Biochemist: The target is a bacterial nucleotidyltransferase, with this sequence: MKIHIDKKALAEFCRRHRIRKLAFFGSVLRDDFGPASDVDVLVEFESGARVGLIRLAGIENELSELLGRKVDLNTPGCLSPYFRDEVLREAEVVHEQA

The starting minibinder is: MKDEYDRERYDEAKKKFRRTIFKLAKKNPEFIEKIVDYIFDFFEEKEIDPEKVEVFARRFLRQFKFFKRYKKKLGFEDLLEHFKNLRELLEEQ

The two are predicted to dock like this:
């Protein structure tokens, strides 16, 4: 992981937003992560919740502030089927509800 | 969409979207205009709130990096399927 993560703060963020699972993917996991790179994040919300476009953008902004980097927040459903499985395979989970 | 404010927001969002997709897709103008019109005709027909249009457009275009990263085509049908998948978020609040 190429960024520092306050695990306690991240867990609180996930609880507040009813995020069951949070994972990183993309360059933040590799050596090609640079100062201008966005942080690609994949989240799964608690069962039955469908977070709409505006709320997802708000959650994205809050996570960006928490991490001190620009976050590109994604869910499995919002990802194109053309590359969804590739993202799911590559993602590294850093928070998951028990 | 009678409100001049909403029309201005739609027009600005469409202009930015067209400019950006033209750069990212690297396709001829006819191709670009066809997909832009398809998407924005949908927004206008369904009277989608301008804020949602702006946020949708940004998210739609931002996923182009994944098409490139995972070596997927950005043809007309590919972009149409991308739109159909993502527009489900417009049906939720």
């Amino acid at each position: 992981m190429k960024i520092h993560i306050d695990k306690k703060a991240l867990a609180e963020f996930c609880r507040r937003h009813r995020i069951r699972k949070l994972a990183f993917f993309g360059s933040v996991l590799r050596d090609d992560f640079g100062p201008a790179s966005d942080v690609d994040v994949l989240v799964e919300f608690e069962s039955g919740a469908r977070v709409g476009l505006i709320r997802l953008a708000g959650i994205e902004n809050e996570l960006s502030e928490l991490l001190g980097r620009k976050v590109d927040l994604n869910t499995p459903g919002c990802l194109s089927p053309y590359f969804r499985d590739e993202v799911l395979r590559e993602a590294e989970v850093v928070h998951e509800q028990a | 969409m009678k409100d001049e404010y909403d029309r201005e927001r739609y027009d600005e969002a469409k202009k930015k979207f067209r400019r950006t997709i033209f750069k990212l897709a690297k396709k001829n103008p006819e191709f670009i205009e066809k997909i832009v019109d398809y998407i924005f005709d949908f927004f206008e027909e369904k009277e989608i709130d301008p804020e949602k249009v702006e946020v949708f457009a940004r998210r739609f275009l931002r996923q182009f990096k994944f098409f490139k990263r995972y070596k997927k085509k950005l043809g007309f049908e590919d972009l149409l399927e991308h739109f159909k998948n993502l527009r489900e978020l417009l049906e939720e609040q």

Structural biologist: All the structures and binding effects we discuss are computed, and none is measured.

Biochemist: What happens with R59F and F67H, both in the binder's third helix?

Structural biologist: They are predicted to diminish binding, so the start remains the running best. Phe59 trades arginine's salt bridge to target Glu60 and hydrogen bond to the Leu73 backbone for wider nonpolar contact. His67 only grazes target Phe83, where phenylalanine covered Ser80, Tyr82 and Phe83. Either change could be responsible.

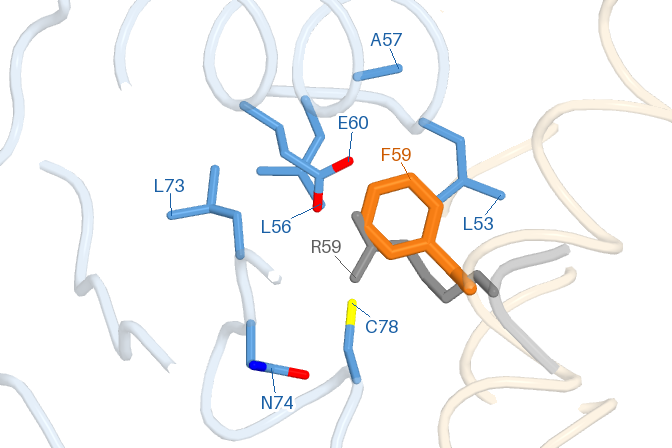
R59F beside target Leu53, Leu56, Ala57 and Glu60, with the old side chain gray, the new one orange and target residues blue. The close-ups each come from a single predicted structure, whose polar contacts are dashed; the text goes by what most predictions agree on, which may be fewer bonds.

Biochemist: And F56P with F66L, in the same helix?

Structural biologist: That design is predicted to bind much worse. Pro56 nearly loses target Leu53, and proline may distort the helix. Phe66 spanned target Phe25, Asp40, Leu79 and Phe83, but the smaller leucine reaches only Phe83.

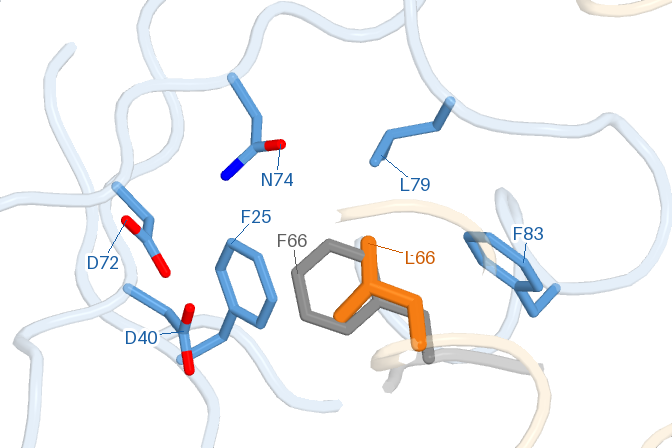
F66L near target Phe25, Asp40, Leu79 and Phe83.

Biochemist: What about the loop changes K72Y and E92L, plus L86Q in the fourth helix?

Structural biologist: Together they are computed to be unfavorable. Tyr72 lies against target Tyr82 and Phe83 but gives up lysine's salt bridge to Glu86. Gln86 adds a hydrogen bond to the target's Cys78 backbone, and Leu92 meets Val51. These gains may not repay the lost charge pair.

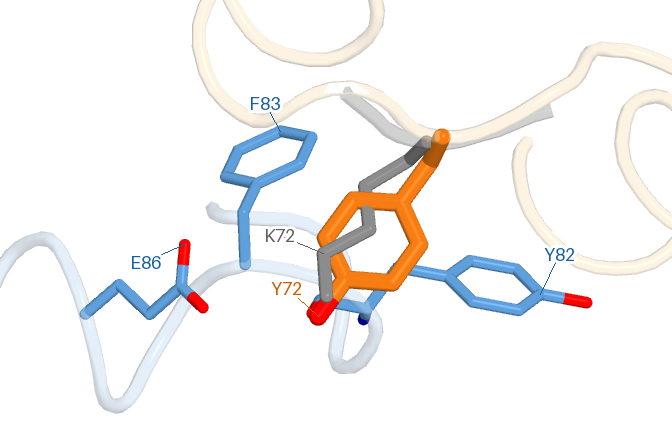
K72Y with target Tyr82, Phe83 and Glu86.

Biochemist: How do F56K, L86P and L89Q fare?

Structural biologist: They are expected to reduce affinity sharply. Lys56 still touches target Leu53, but Pro86 leaves Cys78 and Gln89 leaves Leu53. Stripping hydrophobic side chains from this patch probably hurts, as may a proline within the fourth helix.

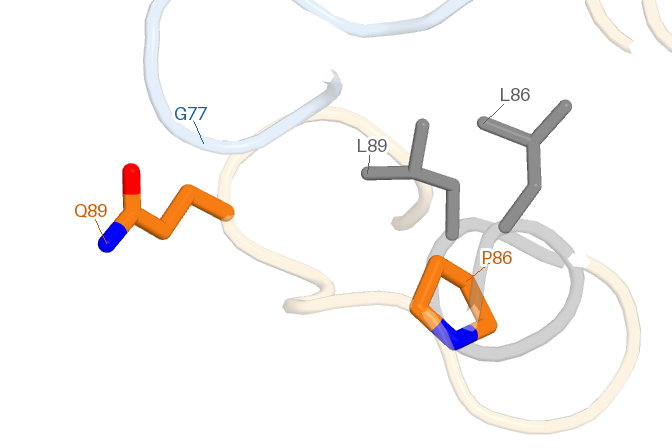
L89Q and L86P near target Gly77, with the old binder laid onto the new pose.

Biochemist: Suppose the fourth helix takes E77L and N85P.

Structural biologist: The pair is computed to be strongly unfavorable. Binder position 77 has little target contact either way. Asn85, however, hydrogen-bonded to target Arg84 and the backbone of Gly77 and Leu79. Proline cannot donate such bonds, which makes it the likelier cause.

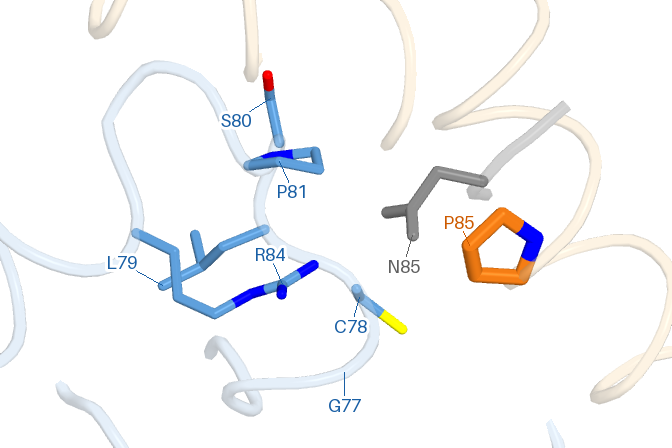
N85P beside target Gly77, Leu79, Pro81 and Arg84.

Biochemist: What do K52F and Y70F do in the third helix?

Structural biologist: They are predicted to diminish binding greatly. Phe52 touches target Ile54, as lysine did. Phe70 lacks the hydroxyl that bonded to target Glu90 and also loses Val87, while the binder's salt bridges to Asp40 and Glu86 disappear. The hydroxyl may help position this end of the helix.

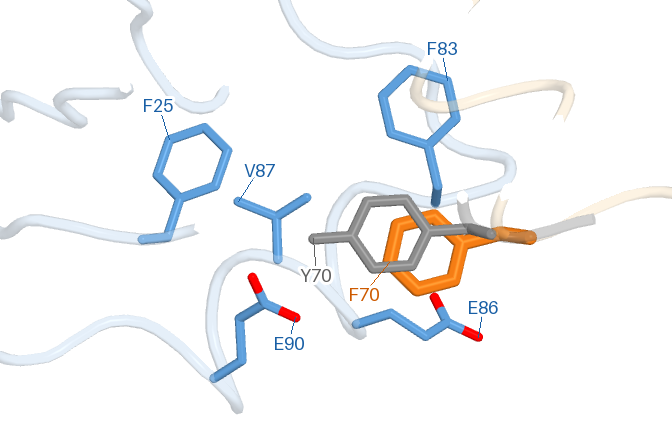
Y70F with target Phe83, Glu86, Val87 and Glu90.

Biochemist: And E51A, R69S and Y70N, along that helix?

Structural biologist: Binding is predicted to be far worse. Ala51 hardly reaches target Ile54, and Ser69 forfeits arginine's salt bridge to Asp40. Asn70 touches Tyr82 in place of tyrosine's partners Phe83, Glu86, Val87 and Glu90. The shorter side chains seem unable to span the gap.

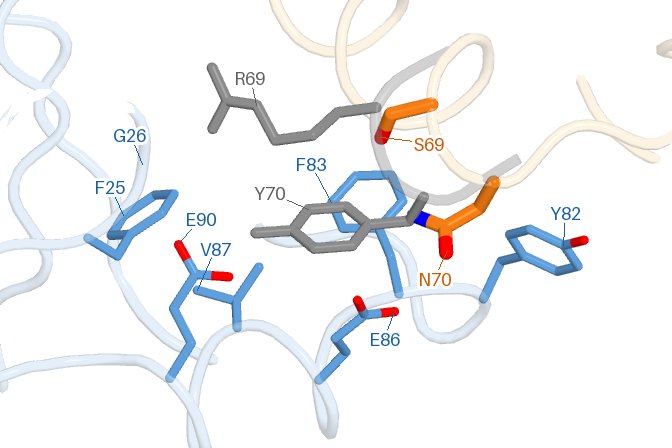
Y70N and R69S near target Phe25, Tyr82, Phe83 and Glu90.

Biochemist: What comes of A25L in the first helix and E81V in the fourth?

Structural biologist: They are predicted to boost binding, and both enter the running best. Glu81 touched target Tyr82, whereas valine meets Pro81 as well, plausibly a better match for those rings. Binder residue 25 makes no lasting target contact before or after, so contacts cannot explain any contribution it makes.

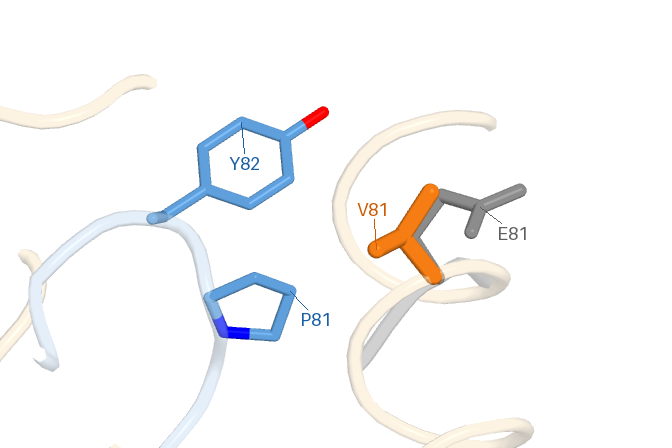
E81V against target Pro81 and Tyr82.

Biochemist: From there, what about K72S and V81M?

Structural biologist: Affinity is expected to fall steeply. Ser72 loses lysine's contact with target Tyr82 and its salt bridge to Glu86. Met81 keeps Tyr82 but lets go of Pro81, so both changes probably loosen the hold on this target loop.

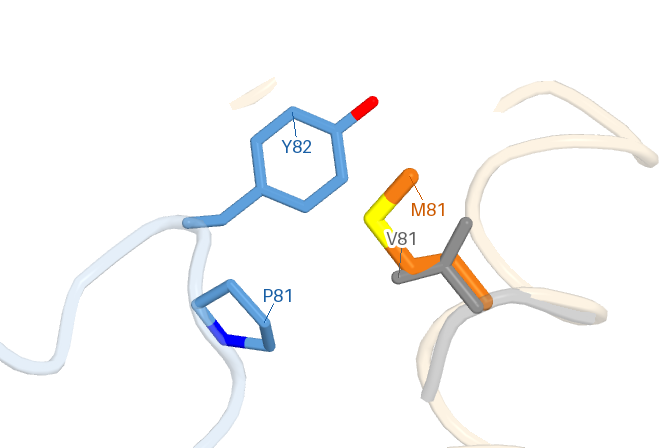
V81M beside target Pro81 and Tyr82.

Biochemist: How about R59H, F67W and E92D?

Structural biologist: This design is predicted to bind worse. Trp67 keeps phenylalanine's partners, and Asp92 retains a salt bridge to target Arg50 while losing Val51 and Gly52. His59 only brushes the target, replacing arginine's polar bonds with no firm nonpolar contact, which may contribute.

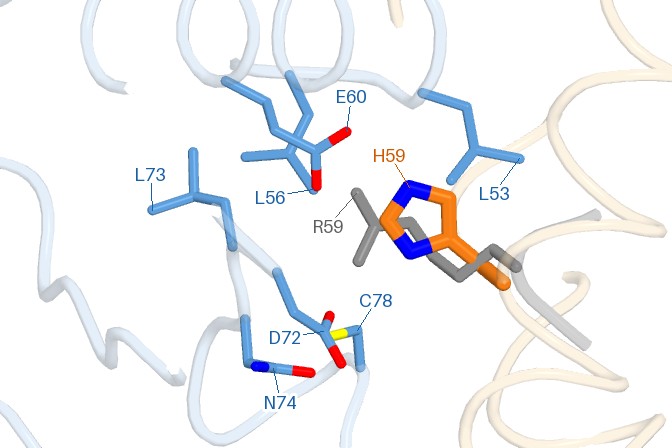
R59H near target Leu56, Glu60 and Leu73.

Biochemist: And K73I in the loop, with V81T and N85I?

Structural biologist: These are computed to be highly unfavorable. Binder residue 73 stays clear of the target, and the more polar Thr81 leaves Pro81 and Tyr82. Ile85 touches target Cys78 and Pro81 but cannot make asparagine's hydrogen bonds, suggesting again that this position needs a polar group.

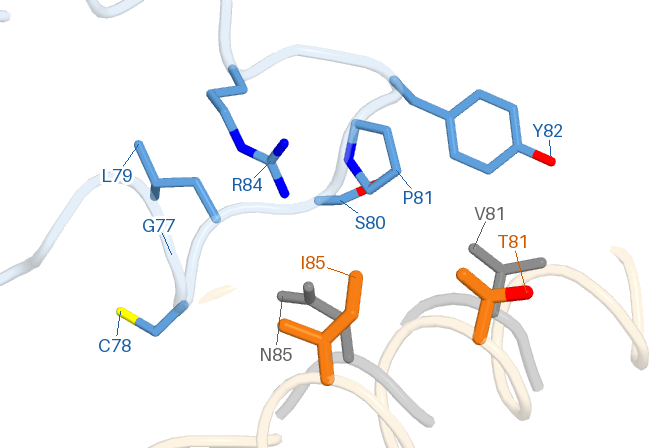
N85I and V81T along the target stretch from Gly77 to Arg84.

Biochemist: What is the outcome for K52Q, Q63K and E92Q?

Structural biologist: They are expected to reduce affinity considerably. Gln63, in the third helix, bonded to the target backbone at Cys78 and Ser80 and touched Leu79 and Phe83. Lysine turns to Asp72 and Asn74 instead, apparently a poor exchange despite its salt bridge. Gln52 keeps target Ile54, while uncharged Gln92 loses Arg50.

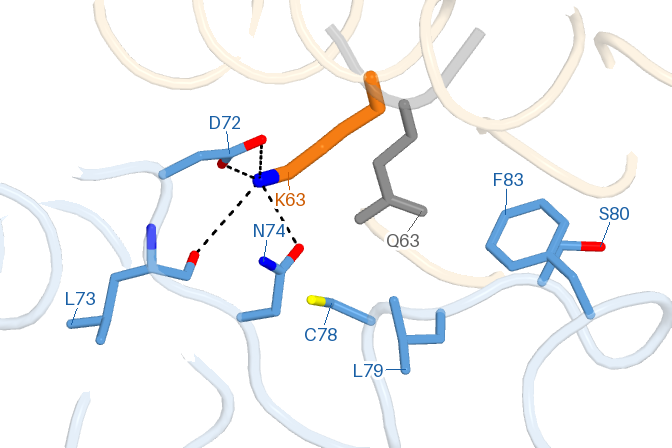
Q63K among target Asp72, Asn74, Cys78 and Ser80.

Biochemist: What if R59F is paired with K65R?

Structural biologist: Predicted binding is essentially unchanged, and neither is kept. Arg65 preserves lysine's salt bridges to target Asp40 and Asp72. Phe59 rests against target Leu53, Leu56 and Ala57, while binder Arg58 and Arg62 take over the bonds to Glu60 and Leu73. That apparent compensation points toward F67H as the earlier liability.

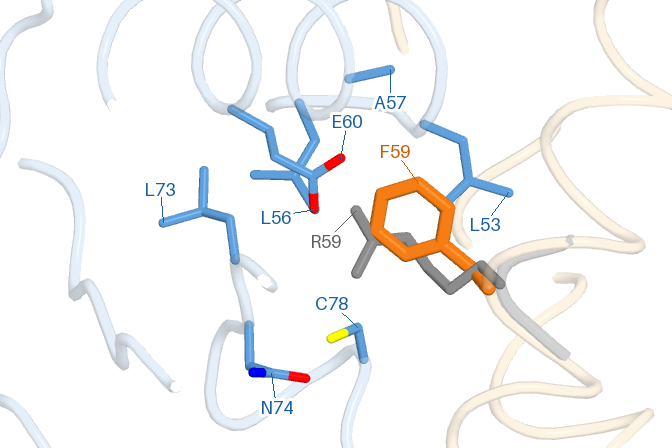
R59F with target Leu53, Leu56, Ala57, Glu60 and Leu73.

Biochemist: And F56L, F67S and L86M?

Structural biologist: The design is predicted to bind far worse. Leu56 keeps target Leu53, but Met86 scarcely touches Cys78. Ser67 abandons target Ser80 and Tyr82 and barely reaches Phe83, probably leaving those aromatic rings poorly covered.

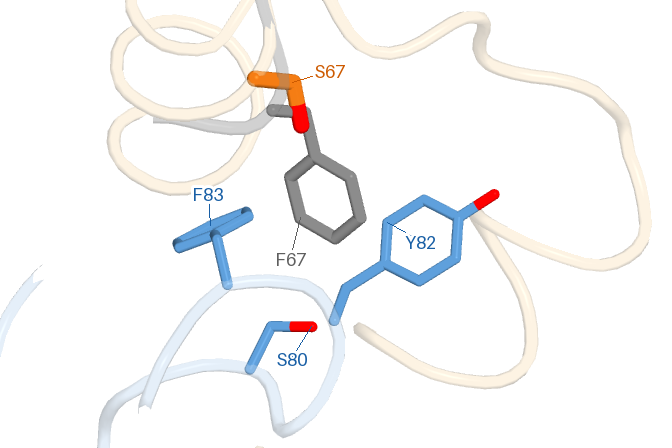
F67S near target Ser80, Tyr82 and Phe83.

Biochemist: What about K72R, with D78A and L89F in the fourth helix?

Structural biologist: They are expected to enhance affinity, and all three join the running best. Arg72 keeps the salt bridge to target Glu86 and adds a hydrogen bond to the Tyr82 backbone. Ala78 still touches Tyr82, without aspartate's hydrogen bond. The larger Phe89 adds target Gly77 to Leu53 and Cys78. Arginine's reach and phenylalanine's surface may both help, though neither is tested alone.

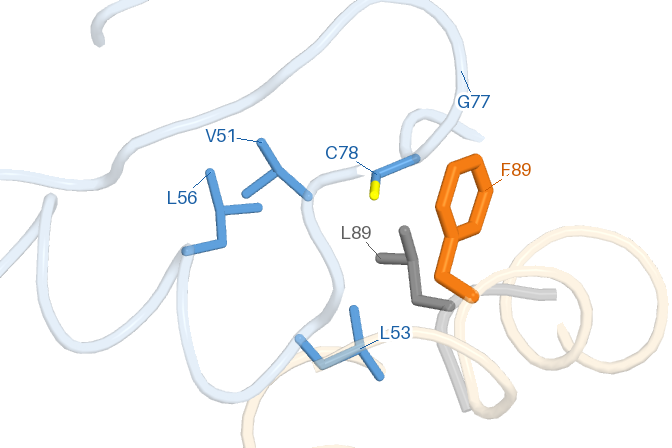
L89F against target Leu53, Gly77 and Cys78.

Biochemist: On that background, how do R59F and F67H fare with Q93D at the binder's tail?

Structural biologist: They are computed to be unfavorable. Gln93 made a backbone hydrogen bond with target Arg55, and aspartate bonds to the backbone of Gly52, Ile54 and Arg55. Phe59 again swaps polar bonds for nonpolar contact, and His67 loses target Ser80. The tail's gains may be outweighed by the weaker contact at 67.

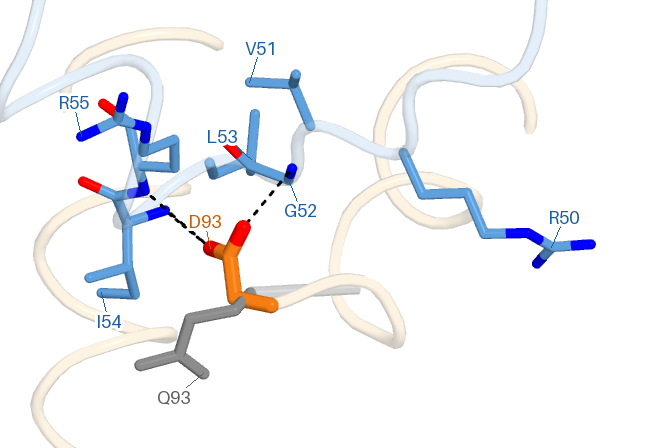
Q93D beside target Gly52, Ile54 and Arg55.

Biochemist: What do Y70I and L90I do?

Structural biologist: They are predicted to diminish binding severely. Binder residue 90, in the tail, only skims target Leu53 either way. Ile70 shifts to target Tyr82 and Phe83, losing Glu86, Val87 and the bond to Glu90. Like the other replacements here, it suggests that tyrosine's length and hydroxyl both matter.

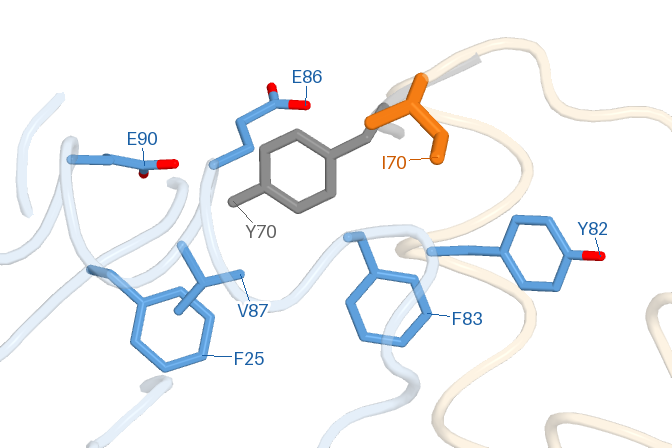
Y70I with target Tyr82, Phe83, Val87 and Glu90.

Biochemist: And V55T in the third helix, with K65R and Q93D?

Structural biologist: Expected affinity stays about the same, and none is kept. Thr55 preserves valine's contacts with target Leu53 and Ile54, and Arg65 keeps the same salt bridges. Asp93 barely meets the target this time, so its earlier bonds look unreliable.

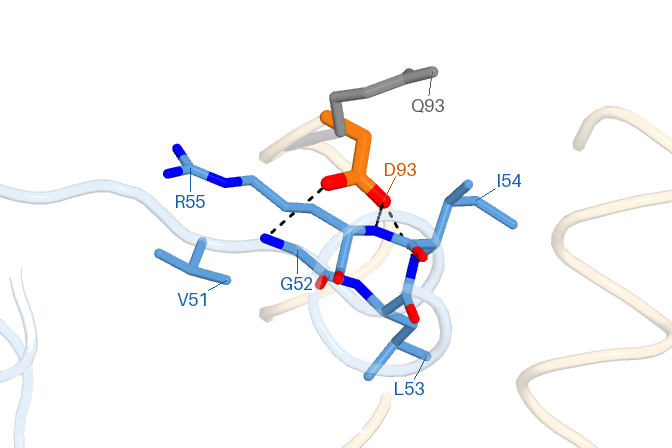
Q93D near target Val51, Gly52 and Arg55.

Biochemist: Which design is best overall?

Structural biologist: The one carrying A25L, K72R, D78A, E81V and L89F. It is predicted to bind better than the start, with a confidently modelled interface: MKDEYDRERYDEAKKKFRRTIFKLLKKNPEFIEKIVDYIFDFFEEKEIDPEKVEVFARRFLRQFKFFKRYKRKLGFEALLVHFKNLREFLEEQ

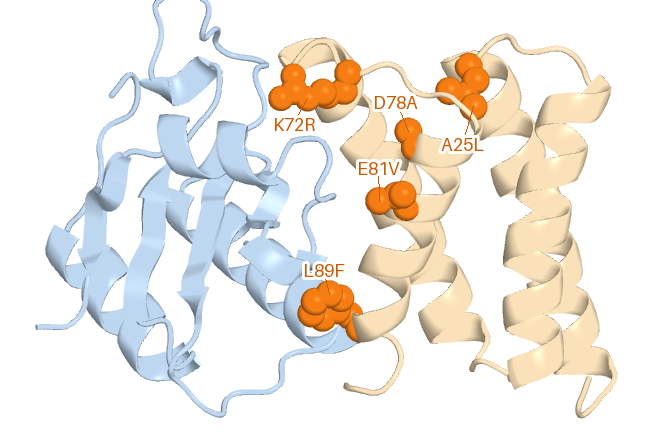
The final complex, with the target pale blue, the binder pale orange and the side chains that differ from the start as orange spheres.

Biochemist: So what does this target want from a binder?

Structural biologist: The predictions favor an interface carried by the binder's third and fourth helices, though grouped changes leave individual roles inferred. Aromatic Phe66, Phe67 and Tyr70 surround target Phe83, with the tyrosine hydroxyl reaching Glu90. Binder Gln63 and Asn85 supply amides that bond to the target backbone between Gly77 and Ser80.

Positive charges are favored at binder positions 62, 65, 69 and 72, facing the target's acidic Asp40, Glu60, Asp72 and Glu86. Hydrophobic side chains suit binder positions 56, 86 and 89 around target Leu53 and Cys78, and valine suits 81, against Pro81 and Tyr82. Positions 55, 59 and 93 appear more tolerant, and 65 accepts lysine or arginine.

The predictions argue against prolines in these helices, smaller side chains at the aromatic positions, replacing either amide, and removing the positive charge at binder position 72.